# Editing a minibinder against a bacterial DUF4291 protein

The target is a bacterial DUF4291 domain-containing protein.

Target sequence: MNDIRITPLPVQRHLEQCERWPRNGRVILAHHDARSVVVYQAYRPAIGEYAIAHGRLDGPDFSLARMSWIKPNFLWMMYRSGWGTKPGQEVTLGLRLRRAFFERVVREAVPSIFDPARFADRDAWQAAVGRSEVRLQWDPDHAPNGAKLERRAIQLGLRGRTLAAFAHEELLEVIDMRAFVDAQRPHAQHNQDPELRTPEEHPLDLLPDDDRSLQKATDEETR

Starting binder sequence: MNLDNLEEKSVDQVVEIIELVEFGEVPEILKKVSKEKQEKIVWSEGFLDYKSYKEWKEVLRKLR

A model of the two together, with the target as the first chain:
């Protein structure tokens, strides 16, 4: 643990970096380097402030008894939490994870929606869901003001021993994002605001080829 | 999925059920438990994280 170099969380002007992102498809946008991947979660102050003070997700108000969902894309976390204005999600945390752990989580994830290309029938899929500690879901990505995009963002649901590992031994750093979120929120009202800065993010290519070829599986065009 | 005796299930168990149903069904499932339990569920970490701020507000409105 002590041998892992922790890097600061760099930011970029959103309008500049978003021009480099894919405009559609299933894309894991994340801040990452050779050793780590940053994911996000937002909590009430009791949980968030404890984690900031102690460098891990723990304490009397944090539960390992249920699935917890992590989001590698910052703007998707902002959409979920209303840029930190949602009661109960006022404290946004950047959670720097060991890269190998994040890659294992993605590899082991079972989709939340039955996929007949991956499972013989619904019973096989339900059994896989029941055995797995990791679930994934693809949702519409969002612009800073919350407008839907064609790009799909990933959520990863963790439970059991995998959730415990995420909260403790695989968590390299807890980053207090409160001041950053507060400072950027005024710039999120208009998607073309040149002053909006967001964490630097790049695509992570961890998806199987089949998932890329089925980029509309969770939001079919004919629906 | 077992919707019997929701009042006896833990808050976390009810949230896990809610995560597997259509969003439109969520208010009706929540109405199967006491108002006190509804409040515990909608303010639980699981439910807060399950929905966007807009969707969360809509559920609260429908439970009034």
């Amino acid at each position: 643990m002590n041998d892992i170099r922790i890097t600061p969380l760099p930011v970029q002007r959103h309008l500049e970096q978003c021009e480099r992102w894919p405009r559609n498809g299933r894309v894991i946008l994340a801040h990452h380097d050779a050793r780590s991947v940053v994911v996000y979660q937002a909590y009430r102050p009791a949980i968030g402030e404890y984690a900031i003070a102690h460098g891990r997700l723990d304490g009397p108000d944090f539960s390992l008894a249920r699935m917890s969902w992590i989001k590698p894309n910052f703007l998707w976390m902002m959409y979920r939490s209303g840029w930190g204005t949602k009661p109960g999600q006022e404290v946004t945390l950047g959670l720097r994870l060991r890269r190998a752990f994040f890659e294992r989580v993605v590899r082991e994830a079972v989709p939340s929606i039955f996929d007949p290309a991956r499972f013989a029938d619904r019973d096989a899929w339900q059994a896989a869901v029941g055995r797995s500690e990791v679930r994934l879901q693809w949702d519409p990505d969002h612009a800073p003001n919350g407008a839907k995009l064609e790009r799909r963002a990933i959520q990863l649901g963790l439970r059991g021993r995998t959730l415990a590992a995420f909260a403790h031994e695989e968590l390299l750093e807890v980053i207090d994002m409160r001041a950053f979120v507060d400072a950027q929120r005024p710039h999120a009202q208009h998607n073309q605001d040149p002053e909006l800065r967001t964490p630097e993010e790049h695509p992570l290519d961890l998806l199987p080829d089949d998932d890329r070829s089925l980029q509309k599986a969770t939001d079919e065009e004919t629906r | 999925m077992n919707l019997d005796n929701l009042e006896e299930k833990s808050v976390d168990q009810v949230v896990e059920i809610i995560e597997l149903v259509e969003f439109g069904e969520v208010p009706e499932i929540l109405k199967k438990v006491s108002k006190e339990k509804q409040e515990k569920i909608v303010w639980s970490e699981g439910f807060l994280d399950y929905k966007s701020y807009k969707e969360w507000k809509e559920v609260l409105r429908k439970l009034r």

Nothing here has been measured: every structure and every effect on binding is a computed prediction.

## Step 1: p.Glu45Val

Would p.Glu45Val bind less well than its parent, the starting design? Yes, it is predicted to bind less well. Glu45, in the binder's fourth helix, rests against the target's Arg44 and Ile47 and forms a salt bridge with that arginine. Valine is greasy and cannot pair with a charge, which may explain why the variant finds no reliable pose.

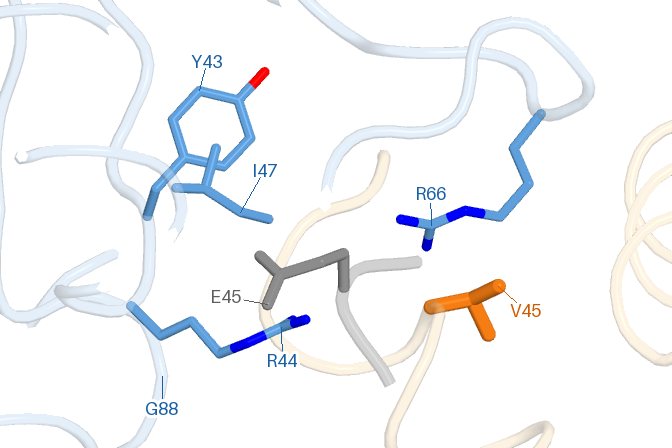
The site of p.Glu45Val near target Arg44, Ile47 and Arg66, with the old side chain gray, the new one orange and target residues blue. Each close-up shows one of several predicted models, with close polar atoms joined by dashes; a bond that most other predictions lack is treated as absent in the text.

## Step 2: p.Glu19Tyr/p.Glu45Val

Which way does affinity move with p.Glu19Tyr/p.Glu45Val? Downward, by prediction. Glu19, in the binder's first helix, only grazes the target's Trp69. An aromatic ring there fails to rescue the valine variant, whose placement stays uncertain, so tyrosine's own effect is unknown.

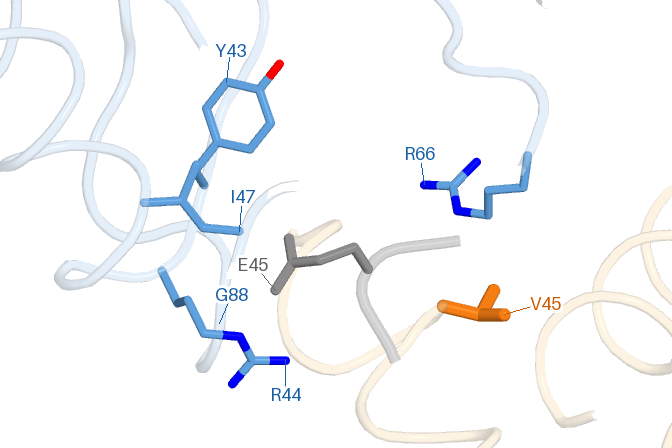
The p.Glu45Val edit, overlaid on the parent's pose, near target Arg44, Ile47 and Arg66.

## Step 3: p.Ser44Glu

Would ordering p.Ser44Glu give you a better binder? No, expect a worse one. The binder's Ser44, in a loop, just brushes the target's Arg44. Glutamate could in principle pair with that arginine, yet no convincing complex emerges. The contacts do not say why.

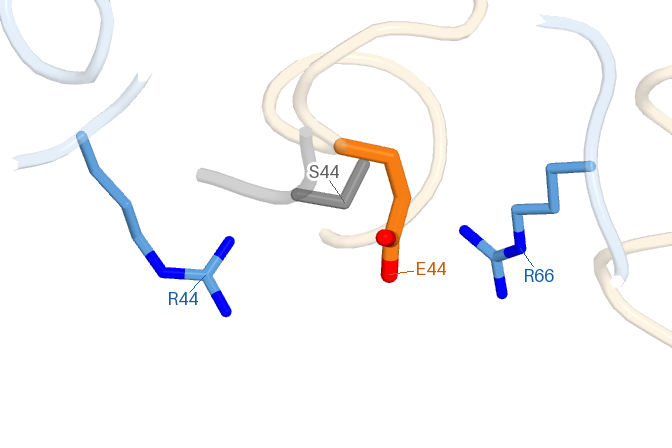
The site of p.Ser44Glu beside target Arg44 and Arg66.

## Step 4: p.Glu16Asp

How would you describe the impact of p.Glu16Asp on binding? Positive, according to the prediction. Glu16, in the binder's first helix, has no lasting contact with the target, and the shorter aspartate only skims the target's Met67. So faint a touch hardly explains the gain. This variant becomes the parent.

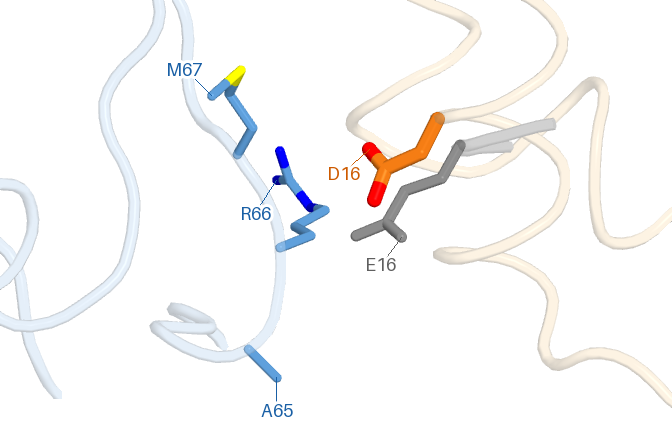
The site of p.Glu16Asp near target Ala65, Arg66 and Met67.

## Step 5: p.Glu19Gln

Would p.Glu19Gln bind less well than the parent? Yes, its computed binding is weaker. In this parent, the binder's Glu19 hydrogen-bonds to the target's Trp69 and forms salt bridges with its Arg135 and Arg223. Glutamine has no dependable pose, perhaps because it gives up those charge pairs while remaining polar, adding nothing in return.

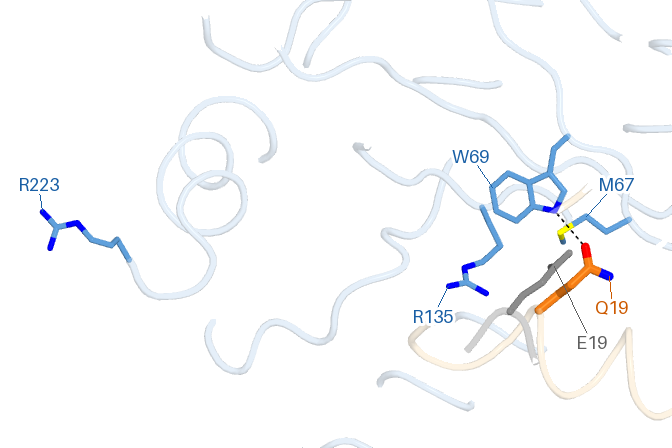
The site of p.Glu19Gln among target Met67, Trp69, Arg135 and Arg223.

## Step 6: p.Lys51Arg/p.Ser52Thr

In which direction does p.Lys51Arg/p.Ser52Thr move affinity? Sharply upward, in the prediction. Both residues lie in the loop after the binder's fourth helix. Arg51 keeps the lysine's backbone hydrogen bond to the target's Lys86, but loses bonds to its Arg80 and Glu221, and sits near the like charge of its Arg223. Thr52, with an extra methyl group, keeps the serine's contact with the target's Tyr79 and also reaches Arg223.

Elsewhere, the binder's Leu20, Phe23 and Asp49 settle against the target's Arg135, Thr222 and Trp69, respectively, while the binder's Tyr53 leaves Thr85. A better overall fit may be responsible, but neither edit can be credited alone. Both are carried forward.

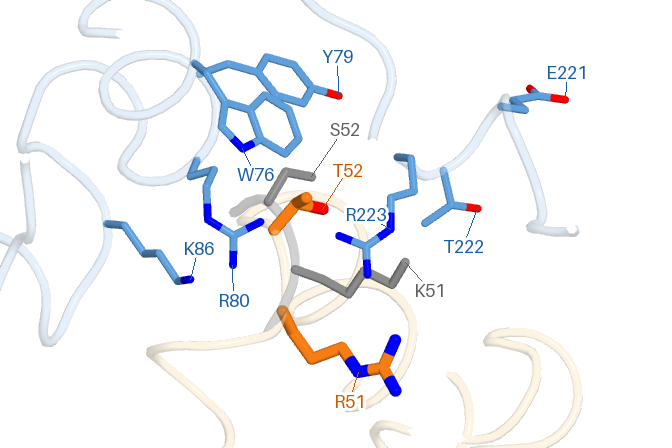
The sites of p.Lys51Arg/p.Ser52Thr near target Tyr79, Arg80, Lys86 and Arg223.

## Step 7: p.Asp12Asn

Would p.Asp12Asn be a better binder to order than the parent? No, it is predicted to be far worse. Asp12, in the binder's first helix, lies against the target's Arg66. Asparagine is similar in shape but neutral, and leaves the complex poorly defined. Attraction to the arginine may matter, although no salt bridge is seen.

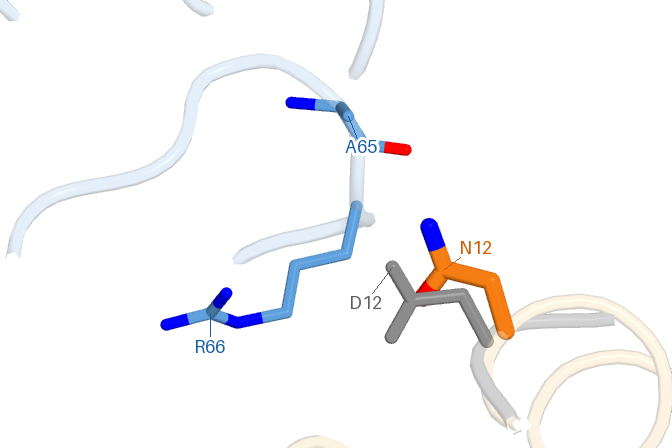
The p.Asp12Asn edit, overlaid on the parent's pose, near target Ala65 and Arg66.

## Step 8: p.Asp12Asn/p.Glu19Gln

What impact does p.Asp12Asn/p.Glu19Gln have on binding? A strongly negative one, as computed. The binder loses the acid beside the target's Arg66 and the acid that bonds to its Trp69 and Arg135, and no trustworthy pose remains. Each edit has already fared poorly alone, and they do not offset each other.

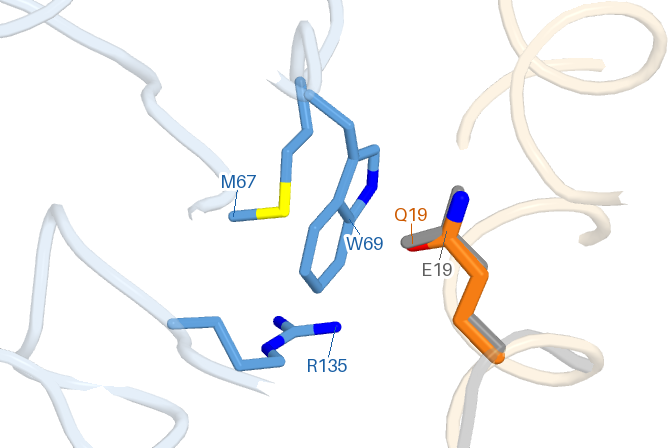
The p.Glu19Gln edit, overlaid on the parent's pose, near target Met67, Trp69 and Arg135.

## Step 9: p.Glu22Gln

Would p.Glu22Gln bind less well than the parent? Yes, much less well, the prediction says. Glu22, in a binder loop, has only glancing contact with the target's Thr218 and Asp219. With glutamine, the binder cannot be placed reliably, a loss these faint contacts do not explain.

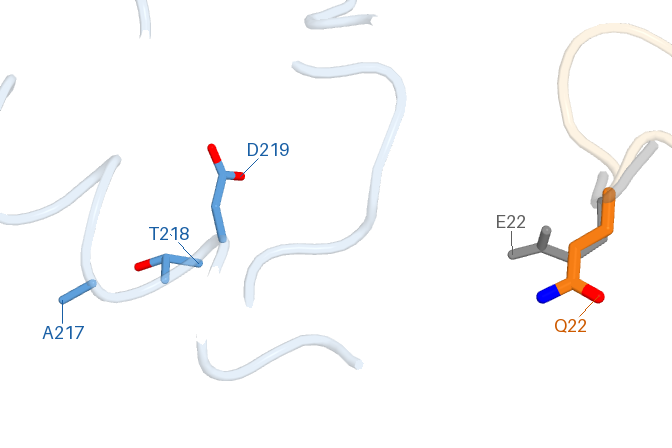
The site of p.Glu22Gln near target Ala217, Thr218 and Asp219.

## Step 10: p.Glu19Met

Which way does affinity go with p.Glu19Met? The predicted affinity rises. The binder gives up Glu19's hydrogen bond to the target's Trp69 and its salt bridge with Arg135, and Met19 instead nestles against the target's Met67 and Trp69. A flexible, nonpolar chain suits such neighbors and plausibly repays the lost charge pair, as glutamine does not.

The binder's Tyr53 also regains the target's Thr85, while its Leu20, Lys54 and Glu55 lose interactions with the target's Arg135, Glu221 and Arg223, respectively. This variant is the new parent.

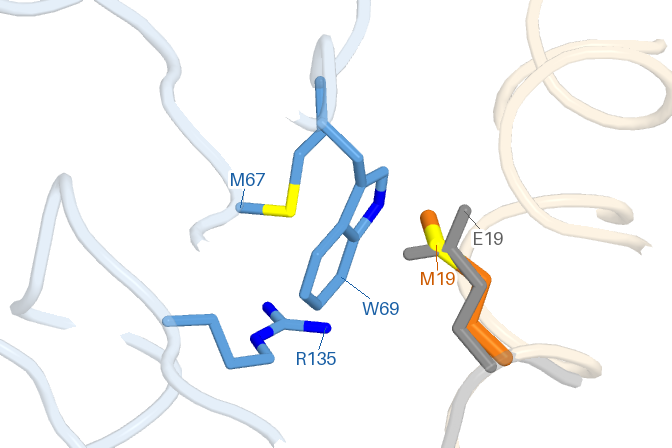
The site of p.Glu19Met beside target Met67, Trp69 and Arg135.

## Step 11: p.Phe23Ile/p.Glu55Ala

Would ordering p.Phe23Ile/p.Glu55Ala get you a better binder? No, expect a much worse one. Phe23, in the binder's second helix, leans on the target's Thr222, and Glu55, in the fifth, on Thr222 and Arg223. Both replacements are smaller, and the pose becomes uncertain. They may loosen the hold on the target's tail, though their separate effects are unknown.

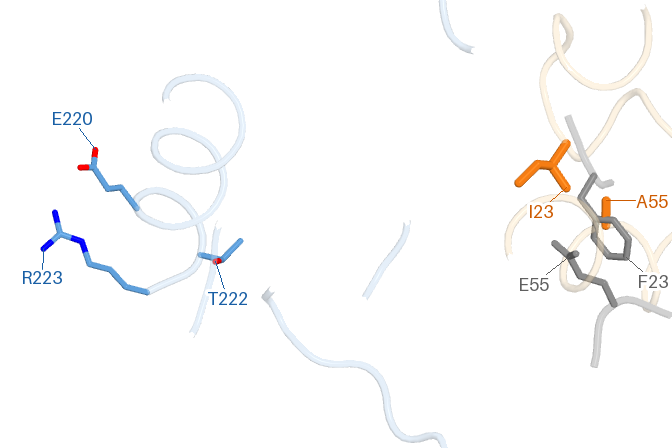
The sites of p.Phe23Ile/p.Glu55Ala near target Glu220, Thr222 and Arg223.

## Step 12: p.Tyr50Trp/p.Tyr53His

How would you rate the impact of p.Tyr50Trp/p.Tyr53His? Its computed effect on binding is strongly negative. In the binder's fourth helix, Trp50 still meets the target's Trp69 but loses the tyrosine's packing on Gln137 and its hydrogen bonds to Gln137 and Arg223. In the fifth helix, His53 keeps the target's Lys86 but no longer covers Gly82, Thr85 or Pro87.

Both positions retain their backbone bonds to the target's Arg80, so the side chains are the likely cause, though the blame cannot be divided. New contacts from the binder's Glu45 and Leu48 to the target's Arg66 and Lys86 do not compensate.

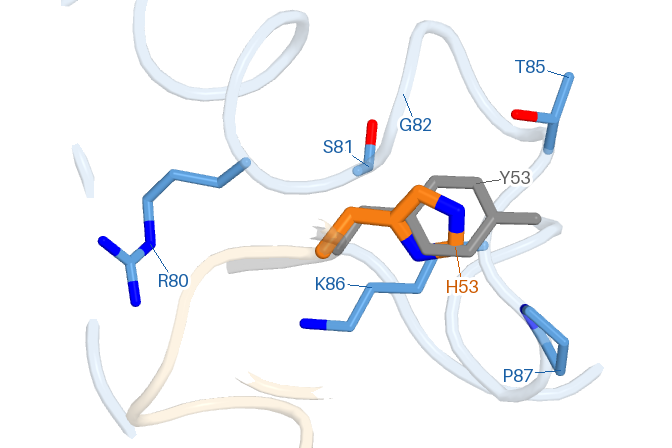
The p.Tyr53His edit near target Arg80, Gly82, Thr85, Lys86 and Pro87.

## Step 13: p.Glu45Asp

Would p.Glu45Asp bind less well than the parent? No, it is predicted to bind about as well. The shorter acid keeps the salt bridge with the target's Arg44 but loses touch with its Ile47 and Arg66. The binder's Trp43 drops a backbone bond to that same Arg44, while its Leu20 gains the target's Val129. Charge seems to matter more than reach here. The parent keeps Glu45.

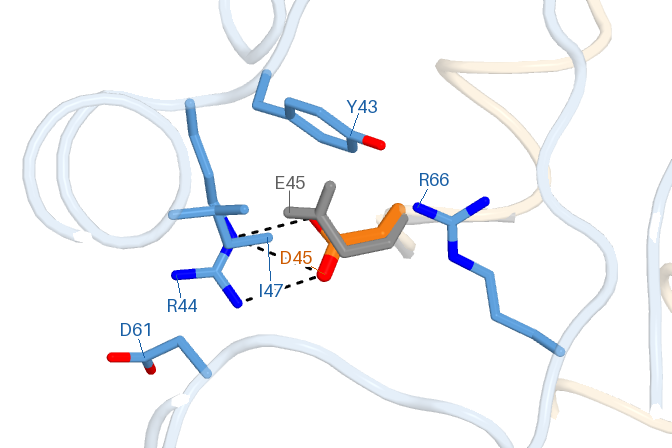
The site of p.Glu45Asp near target Arg44, Ile47 and Arg66.

## Step 14: p.Phe23His/p.Gly46Tyr

Where does affinity go with p.Phe23His/p.Gly46Tyr? Steeply downward, by prediction. The binder's His23 loses the phenylalanine's contact with the target's Thr222 and only grazes Arg223. In the fourth helix, Gly46 scarcely reaches the target's Arg66, whereas Tyr46 presses on Arg66 and Met67. Meanwhile the binder's Glu45 loses its packing against the target's Arg44, Ile47 and Arg66. The new ring may crowd out its neighbor, but either edit could be responsible.

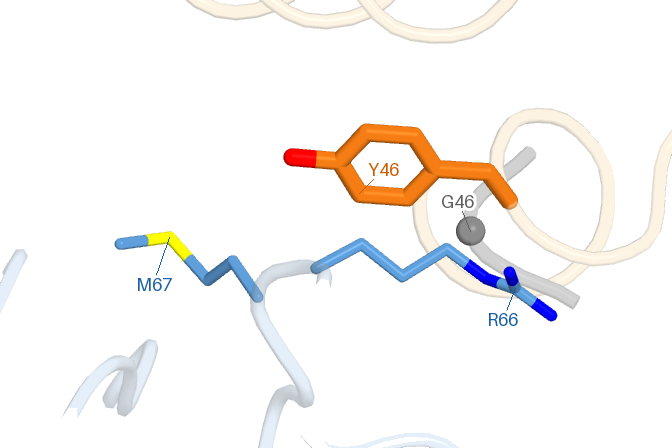
The p.Gly46Tyr edit beside target Arg66 and Met67.

## Step 15: p.Tyr50His

Would ordering p.Tyr50His improve on the parent? No, it is expected to bind worse. The binder's His50 keeps the contact with the target's Trp69 and the hydrogen bonds to Arg80 and Gln137, but loses the packing on Gln137 and the bond to Arg223. Tyrosine's hydroxyl-tipped ring seems to span this site as neither histidine nor tryptophan does. The binder's Glu45 and Trp56 also slip from the target's Ile47 and Lys86, although its Leu20 gains Val129.

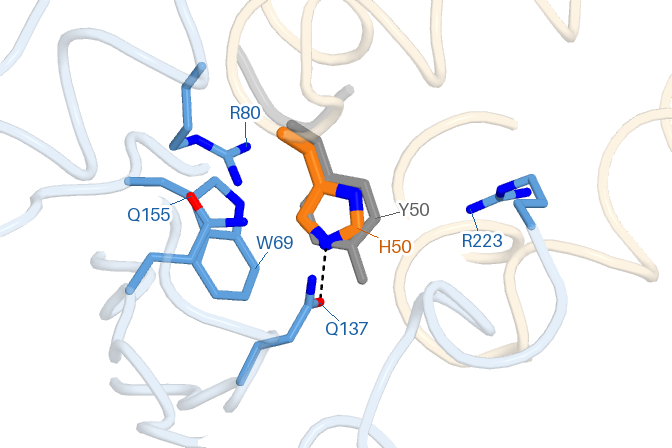
The site of p.Tyr50His among target Trp69, Arg80, Gln137 and Arg223.

## Step 16: p.Met19Ala

How would you describe the impact of p.Met19Ala on binding? Strongly negative, as modelled. The binder's Met19 rests on the target's Met67 and Trp69, and trimming it to alanine leaves no credible pose. Alanine offers neither methionine's reach nor glutamate's charge, which suggests that being nonpolar is not enough.

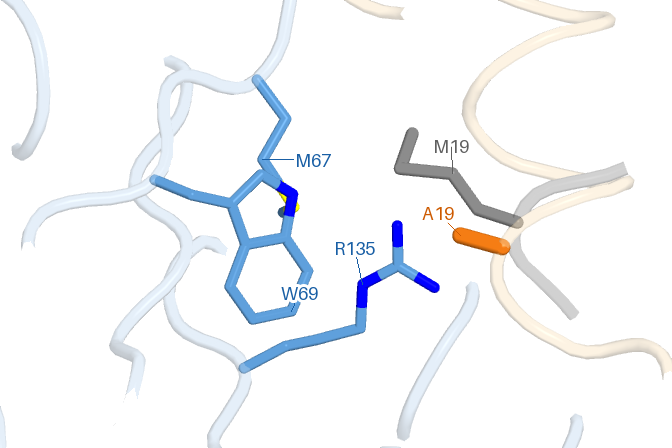
The site of p.Met19Ala near target Met67, Trp69 and Arg135.

## Step 17: p.Glu45Lys

Would p.Glu45Lys bind less well than the parent? Yes, its predicted binding is far weaker. The edit replaces the binder's salt-bridging acid with a positive charge beside the target's Arg44 and Arg66, and no settled complex results. Repulsion is the likely reason, consistent with aspartate being tolerated and valine faring poorly.

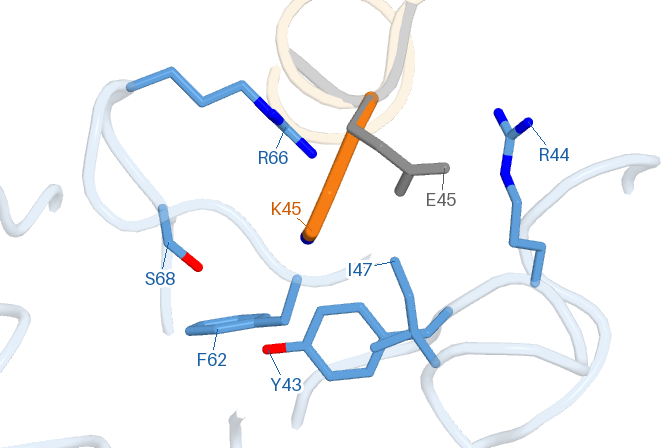
The p.Glu45Lys edit, overlaid on the parent's pose, near target Arg44, Ile47 and Arg66.

## What this target wants

The best design comes from step 10 and carries p.Glu16Asp/p.Glu19Met/p.Lys51Arg/p.Ser52Thr. It is predicted to bind far better than the starting design, with a confidently modelled interface.

Final binder sequence: MNLDNLEEKSVDQVVDIIMLVEFGEVPEILKKVSKEKQEKIVWSEGFLDYRTYKEWKEVLRKLR

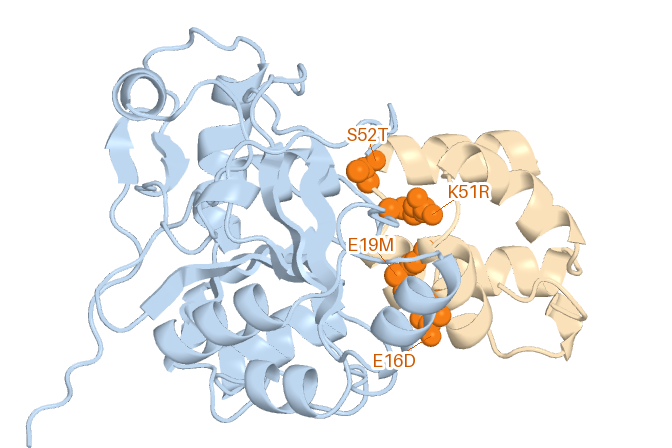
The whole final complex, with the target pale blue, the binder pale orange and the side chains that differ from the start as orange spheres.

Binder positions 43 to 56 carry most of the interface. The predictions favor an acid at 45 for the target's Arg44, and Tyr50 to span its Trp69, Gln137 and Arg223. They also favor Arg51 and Thr52 as a pair, and Tyr53 over the target's loop from Gly82 to Pro87, though Tyr53 is only tested alongside another edit. Further contacts are never varied: the binder's Asp49 pairs with the target's Lys71, and its Trp43 and Trp56 rest on Pro87.

Nearer the binder's N terminus, the predictions favor a long nonpolar side chain at 19, specifically methionine, against the target's Met67 and Trp69. They also prefer Asp12 beside the target's Arg66 and, for unclear reasons, Asp16 and Glu22.

The edits to avoid, on these predictions, are valine or lysine at 45, glutamine or alanine at 19, histidine at 50, glutamate at 44 and amides at 12 or 22. Shrinking Phe23 or Glu55, adding bulk at Gly46 and putting tryptophan at 50 also look risky, although that evidence comes only from combined edits.